Changes to a minibinder against a MarR family transcriptional regulator

Target, a MarR family transcriptional regulator from Bacillales: MSSPSPESIDRLQEAFRTIMRTLGSQLAEPVAGLTGPQFYILHQLEQRQRCTVGELADSMNVKPSAITAMIDRLDKHGYVSRDRDEEDRRVVYISLLDHGKSILTKAKQNRLEALKQLFAHFTDEEWEQFVYMFEKLAVAAVQEARQKGVHSG

Starting binder: NDDYLKYMIKFLMALRKVRKSGKKEEAKELLRKVYKEARKSVDEEDKEYVTNFYTLVDDLIDKLAKENQ

Here is the predicted structure of the unmutated complex.
């Protein structure tokens, strides 16, 4: 088969969706009560040092009010701080606090453990074959982009 | 819905970039751009899923960059 059937592509998409939805559910339950979006916010703050509400809303394609609601909860737990710009009081910077970084680290470990539990259903050979096939897909995707003259990113 | 597989493939390309070259920061920049575009394109029900996959791949990039050291 030079190209996968539409049905097999659909099955792959549904399998990925199921896996990611399951991981999201497990992230919401055990460690800090972080939702996926709240995890994302803490993750972004770790990467960028600080963000505005507008920057987070734009990157997530949601209304700023949704970000503000999430920040309120994270603030009450002591995970983040707010700093309002003295010159433009409409600008609010959000920063990650040490307690928030500790919770994020724990949540990351929990996510990796949940992923490990999913792959515990594989033998070592099955895992190596899965990784091999996953890399094969990535190579094909790069080759397709080059043939169309389109670079990723 | 058609865009879902496209963005999953682009996330995989970011992961492969760090595995092949060890260029962690370039891979993360690519991943962020793909994530931003995906969030605009997918249905509301898929947005949290895309977010979960982004953060998973971002953590895997860190892991793979360490393995190349």

All structures and outcomes here are computed predictions, and no binding has been measured.

1. Should R39L/E48D be a priority when choosing binders to make? Result: Not particularly; predicted binding is about unchanged. The starting binder cannot be placed reliably on the target. In the mutant, binder Leu39 in helix 2 rests against target Met60, while binder Asp48 in helix 3 finds no lasting partner. The starting design remains the reference.

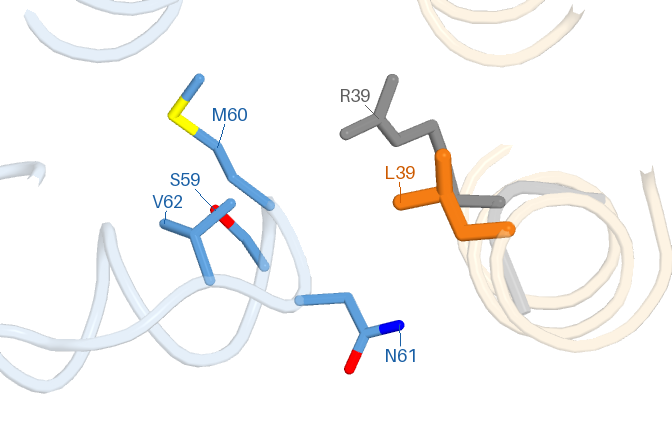
R39L beside target Ser59, Met60, Asn61 and Val62, with the old side chain gray, the new one orange and target residues blue. The close-ups each come from a single predicted structure, whose polar contacts are dashed; only those that persist from model to model count as bonds in the text.

2. Where does Y35V/Y49E/N52Y stand relative to the reference? Result: Behind it in predicted binding. Binder helices 2 and 3 each give up a tyrosine, and a new one appears at position 52. Neither design docks convincingly, so contacts cannot explain the decline.

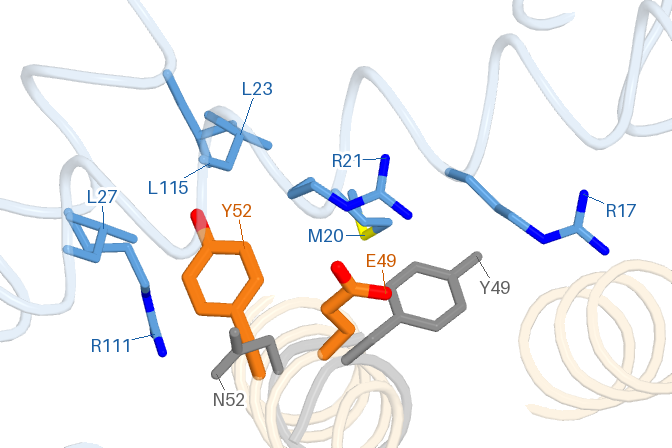
N52Y and Y49E near target Arg17, Met20, Arg21 and Arg111.

3. Is Y35A/Y54H positive, negative or null for affinity? Result: Most likely null, by prediction. Shrinking these tyrosines in binder helices 2 and 3 leaves the binding position uncertain, and the reference stays.

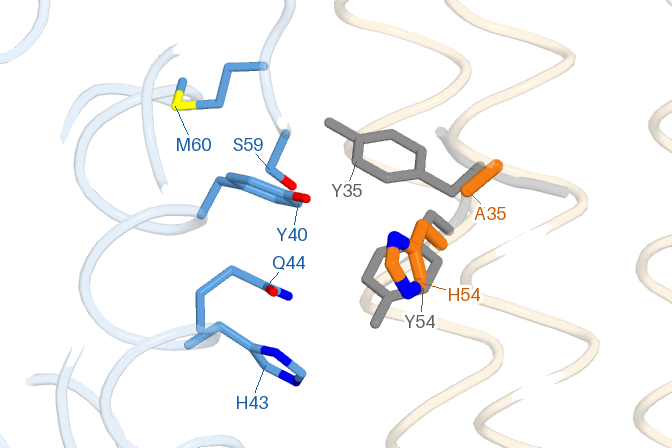
Y54H and Y35A near target Tyr40, His43, Ser59 and Met60.

4. Does N1M/D58R deserve priority? Result: No; predicted binding falls. The binder gains a hydrophobic first residue and reverses a charge in helix 3, but there is no dependable complex from which to read a cause.

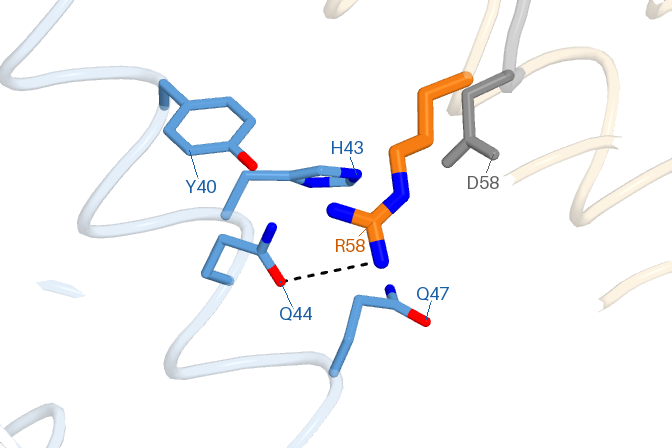
D58R with target Tyr40, His43, Gln44 and Gln47.

5. How does R32K/T51V/F53N compare with the reference? Result: It trails in modelled binding. Binder helix 2 keeps its charge, while helix 3 loses a hydroxyl and an aromatic ring. Docking remains unresolved, leaving the loss unexplained.

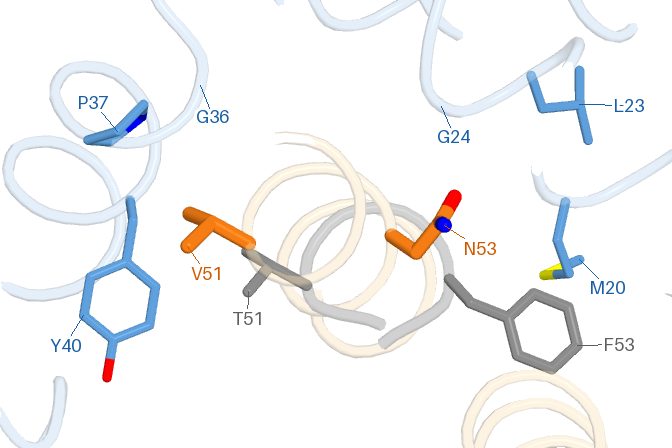
T51V and F53N near target Met20, Leu23, Pro37 and Tyr40.

6. How does K40L/T51Y rate for affinity? Result: Strongly positive in the prediction. The previously unplaced binder now has a defined seat. Its Leu40 in helix 2 meets target Asn61. Its Tyr51 in helix 3 lies against target Pro37, Tyr40 and Met60 and hydrogen-bonds to the Met60 backbone. A ring tipped with a hydroxyl plausibly spans a gap that threonine cannot, although the two changes share the credit. Both carry forward in the new reference.

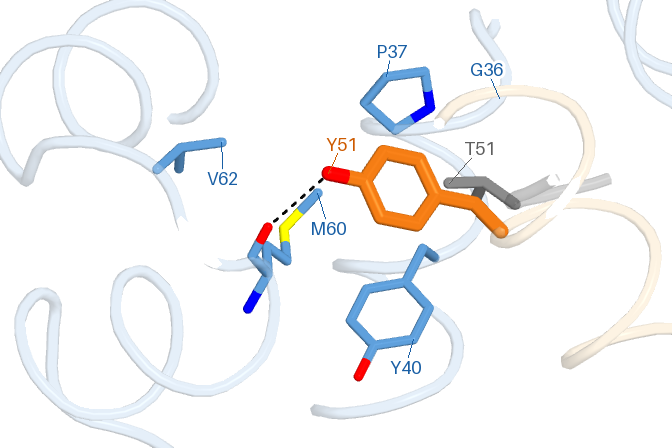
T51Y among target Gly36, Pro37, Tyr40 and Met60.

7. Should R16V/F53Y be prioritized? Result: No; binding is predicted to fall. In binder helix 1, Arg16 grazes target Val139 and Val142, whereas Val16 meets target Glu135. Binder Phe53 in helix 3 contacts target Phe16 and Met20. Tyrosine trades Phe16 for target Leu23 and hydrogen-bonds to the Met20 backbone, and the binder shifts. The hydroxyl may be awkward to fit into this oily patch.

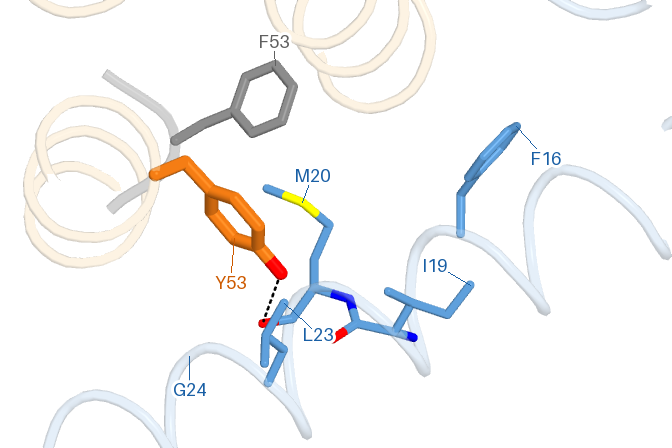
F53Y with target Phe16, Met20 and Leu23.

8. Where does E48S/T55I stand against the reference? Result: Behind it in computed binding. In helix 3, binder Glu48 lies over target Gly36 and Pro37 and hydrogen-bonds to the Gly36 backbone; the shorter serine hardly reaches them. Binder Thr55 touches target Phe39, Tyr40 and His43 and hydrogen-bonds to target Arg111. Isoleucine, lacking a hydroxyl, loses that bond and the Tyr40 contact. Either missing hydrogen bond could contribute.

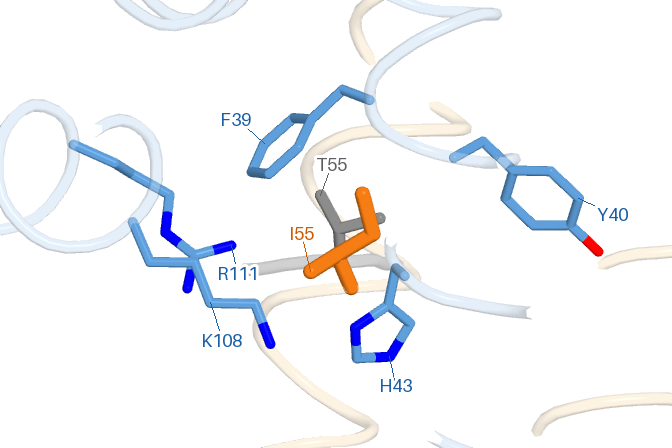
T55I beside target Phe39, Tyr40, His43 and Arg111.

9. Is D2E/Y35E/Y51R positive, negative or null for affinity? Result: Strongly negative, by prediction. Lengthening binder Asp2, in the opening loop, costs a salt bridge to target Arg17 and a hydrogen bond to target Gln13. Binder Tyr35 touches target Tyr40 and bonds to the target Ser59 backbone, while glutamate holds neither. Binder Arg51 still reaches target Tyr40 and Met60 but loses Pro37 and the Met60 backbone bond. Flexible charged chains seem poor substitutes for these rings.

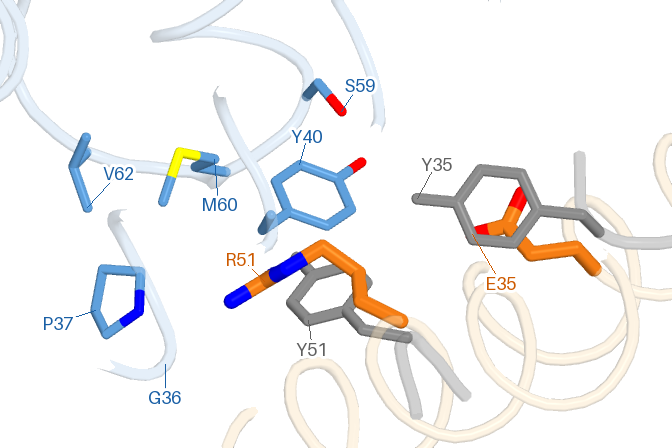
Y51R and Y35E near target Pro37, Tyr40, Ser59 and Met60.

10. Is Y54E/K63Q worth prioritizing? Result: No; expected binding drops. In helix 3, binder Glu54 still touches target Tyr40, though probably less snugly than the aromatic ring it replaces. Binder Gln63 loses lysine's faint contact with target Leu112. Elsewhere, binder Tyr35 lets go of target Tyr40 and Ser59, which may add to the cost.

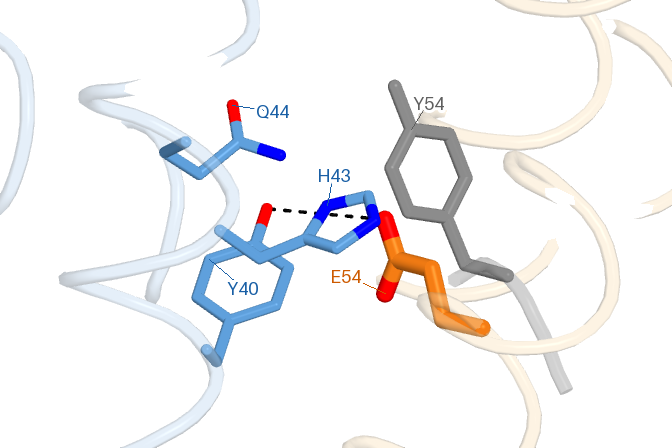
Y54E with target Tyr40, His43 and Gln44.

11. How does M13D/K47Y/L56G compare with the reference? Result: Far behind in predicted binding. In the reference, binder Met13 covers target Ala141 and Val142, binder Lys47 bonds to the target Asn61 backbone, and binder Leu56 leans on target Arg111. The mutant no longer docks reliably. A charge facing a hydrophobic patch, a lost hydrogen bond and a helix-loosening glycine are all possible causes.

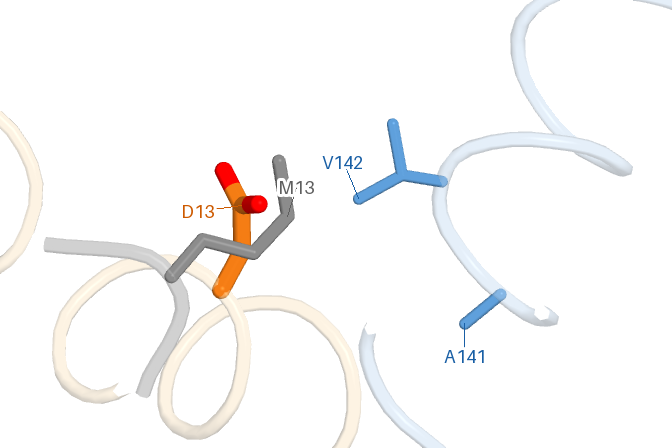
M13D beside target Ala141 and Val142.

12. How does Y49D/L56D rate for affinity? Result: Most likely negative, as modelled. In helix 3, binder Tyr49 lies against target Arg17 and Arg21, hydrogen-bonding to the latter, and binder Leu56 rests on target Arg111. The aspartates form salt bridges to Arg21 and Arg111 respectively, while binder Tyr51 loses target Tyr40. Charge pairing apparently fails to repay the loss of larger packing surfaces.

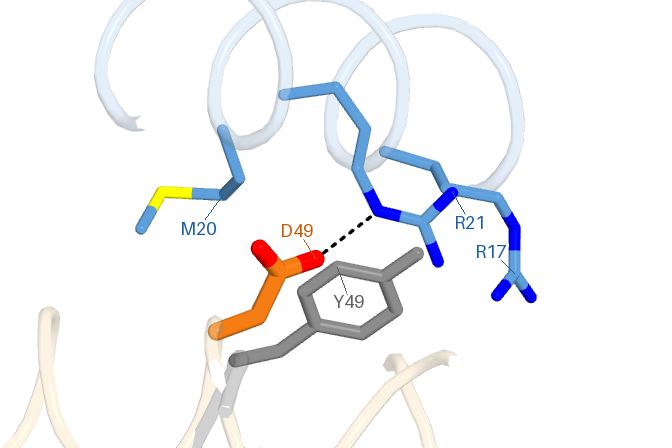
Y49D with target Arg17, Met20 and Arg21.

13. Should M8Y/T55I be given priority? Result: No; predicted binding falls sharply. Binder Met8 in helix 1 sits against target Phe16, and binder Thr55 bonds to target Arg111, but the mutant has no trustworthy placement. Tyrosine may be too bulky where flexible methionine fits. T55I also appears in mutant 8, though neither mutant isolates it.

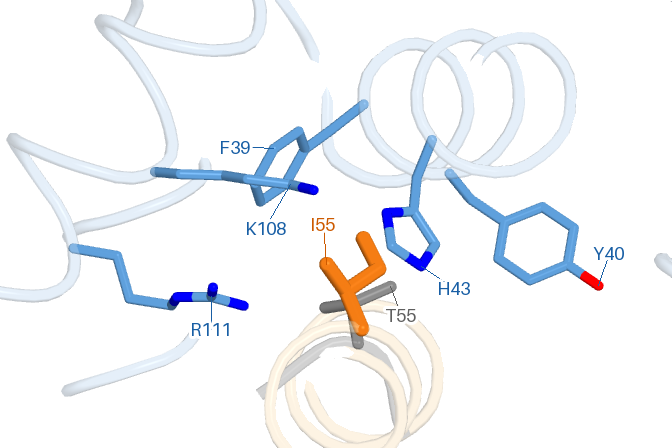
T55I among target Phe39, Tyr40, His43, Lys108 and Arg111.

14. Where does L12A/R39A stand relative to the reference? Result: Behind it in predicted binding. Binder position 12 in helix 1 touches target Phe134 as either leucine or alanine. Binder Arg39 hydrogen-bonds to the backbones of target Asp58 and Ser59 and lies against target Asn61, whereas alanine only brushes Asn61. Losing that reach is a likely cause.

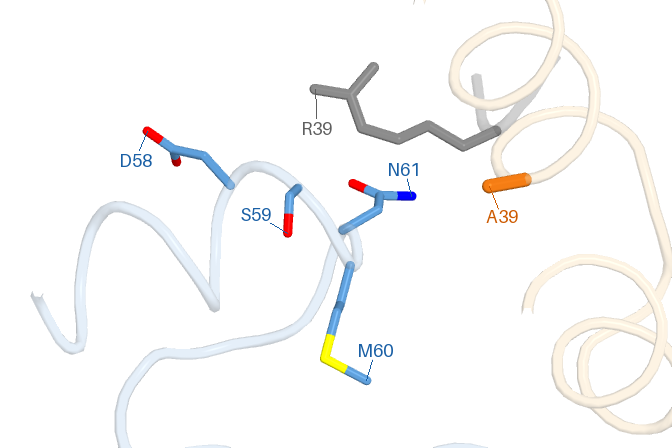
R39A near target Asp58, Ser59, Met60 and Asn61.

15. Is R39Q/Y49R positive, negative or null for affinity? Result: Negative, according to the prediction. Binder Gln39 replaces arginine's contacts with a bond from its own backbone to target Asn61. Binder Arg49 gives up tyrosine's packing and only skims target Arg21 and Gly24, perhaps repelled by the target's arginines. The binder shifts, and its helix 1 loses contacts with target Gln13, Arg17 and Leu137.

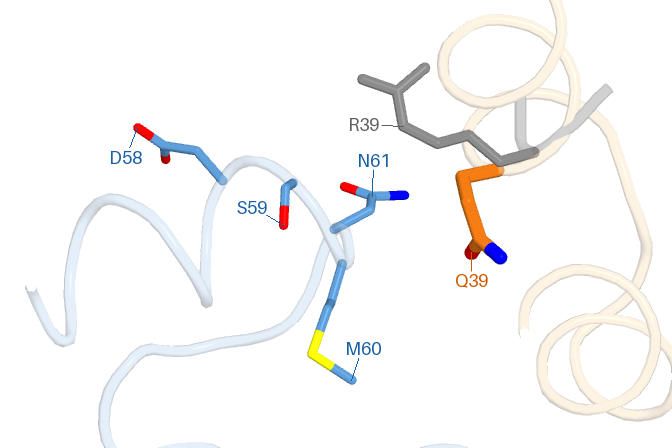
R39Q near target Asp58, Ser59, Met60 and Asn61.

16. Does L12A/R39L deserve priority? Result: Yes; predicted binding rises. Binder Ala12 keeps target Phe134, while binder Leu39 exchanges arginine's hydrogen bonds for packing against target Met60 and retains Asn61. Binder Asp46 gains a salt bridge to target Arg21 as binder Tyr49 loses its bond there. Only position 39 differs from mutant 14, so leucine outperforms alanine, probably by reaching the hydrophobic methionine. Mutant 1 shows no gain with R39L, so context may matter. Both changes enter the reference.

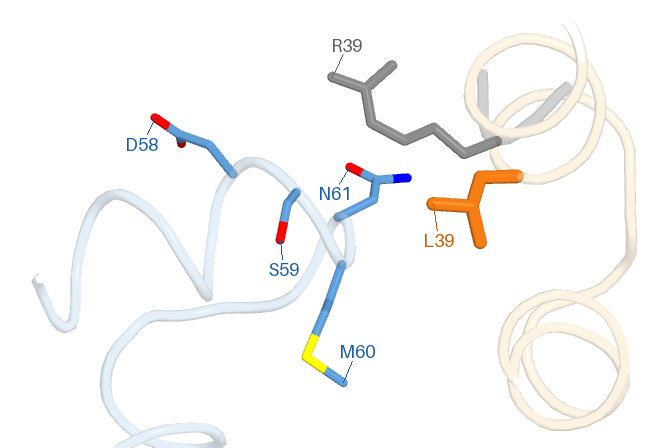
R39L near target Asp58, Ser59, Met60 and Asn61.

17. How does R16H/K17I/Y49W compare with the reference? Result: Ahead in modelled binding. In helix 1, binder position 16 still only grazes target Val139, and binder position 17 has no stable target contact either way. Binder Trp49 lies against target Met20 and Arg21, as tyrosine does, while binder Met8 and Phe11 newly reach Met20. The broader ring may tighten this hydrophobic cluster, but the contacts single out no one change. All three carry forward.

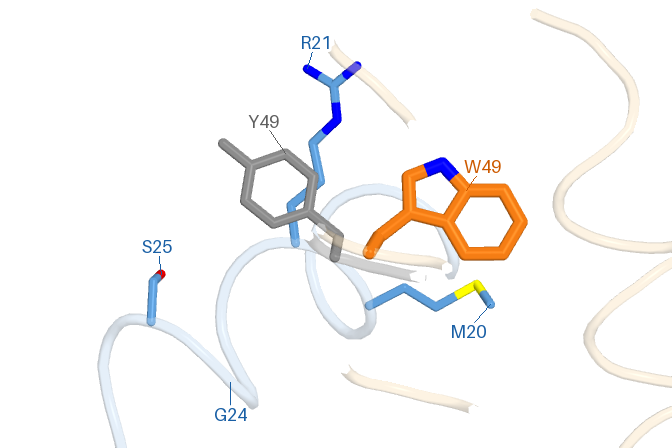
Y49W with target Met20, Arg21, Gly24 and Ser25.

18. How does E48I/Y51N rate for affinity? Result: Strongly negative, as computed. Binder Ile48 cannot make glutamate's bond to the target Gly36 backbone and only skims target Gly24 and Gly36. Binder Asn51 keeps target Gly36 and Tyr40 but loses Pro37 and Met60, including the backbone bond. Weakening neighboring anchors together probably explains the size of the drop. The reference is retained.

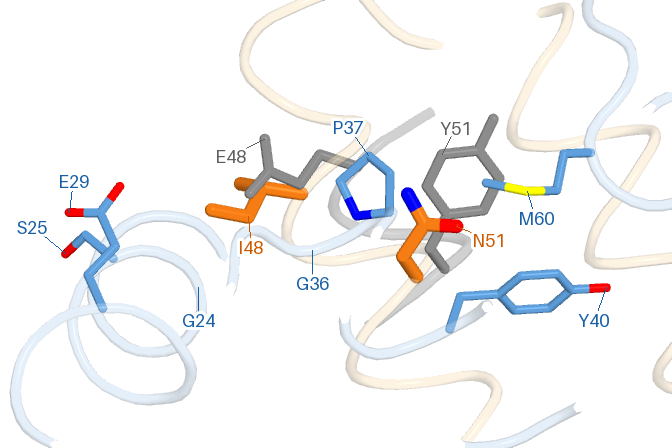
Y51N and E48I near target Gly36, Pro37, Tyr40 and Met60.

The best design overall is mutant 17, which carries L12A/R16H/K17I/R39L/K40L/Y49W/T51Y. It has a confidently modelled interface and is predicted to bind far better than the start.

Final binder: NDDYLKYMIKFAMALHIVRKSGKKEEAKELLRKVYKEALLSVDEEDKEWVYNFYTLVDDLIDKLAKENQ

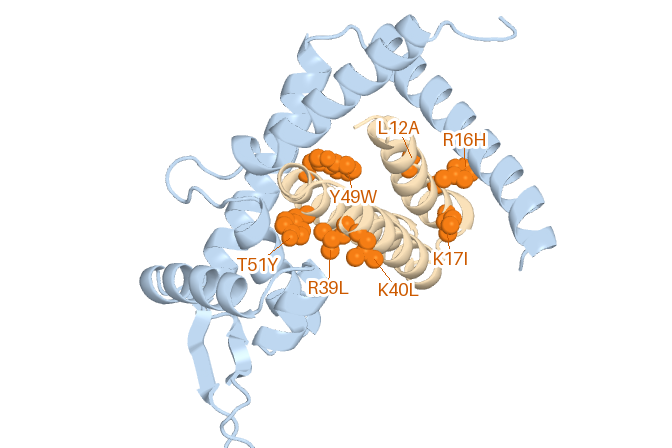
The whole final complex, with the target pale blue, the binder pale orange and side chains that differ from the start as orange spheres.

For this target, the predictions favor hydrophobic packing secured by hydrogen bonds to the target backbone. Around target Gly36, Pro37, Tyr40 and Met60, they favor tyrosines at binder positions 35, 51 and 54, a long polar Glu48, and leucines at 39 and 40. Around target Phe16 and Met20, they favor aromatic binder Trp49 and Phe53 beside flexible Met8. Nonpolar binder Ile9, Ala12 and Met13 cover the target helix from Phe134 to Val142. Target Arg111 is met by binder Thr55, Leu56 and Asp59, which supply a hydroxyl, a packing surface and a negative charge.

Because the changes come in groups, advice on single positions is mostly inference. The predictions argue against replacing the interface aromatics with charged or small polar residues, even when a salt bridge results. They also discourage alanine or glutamine at binder position 39, tyrosine at 8 or 53, aspartate at 13, isoleucine at 55, and glycine or aspartate at 56.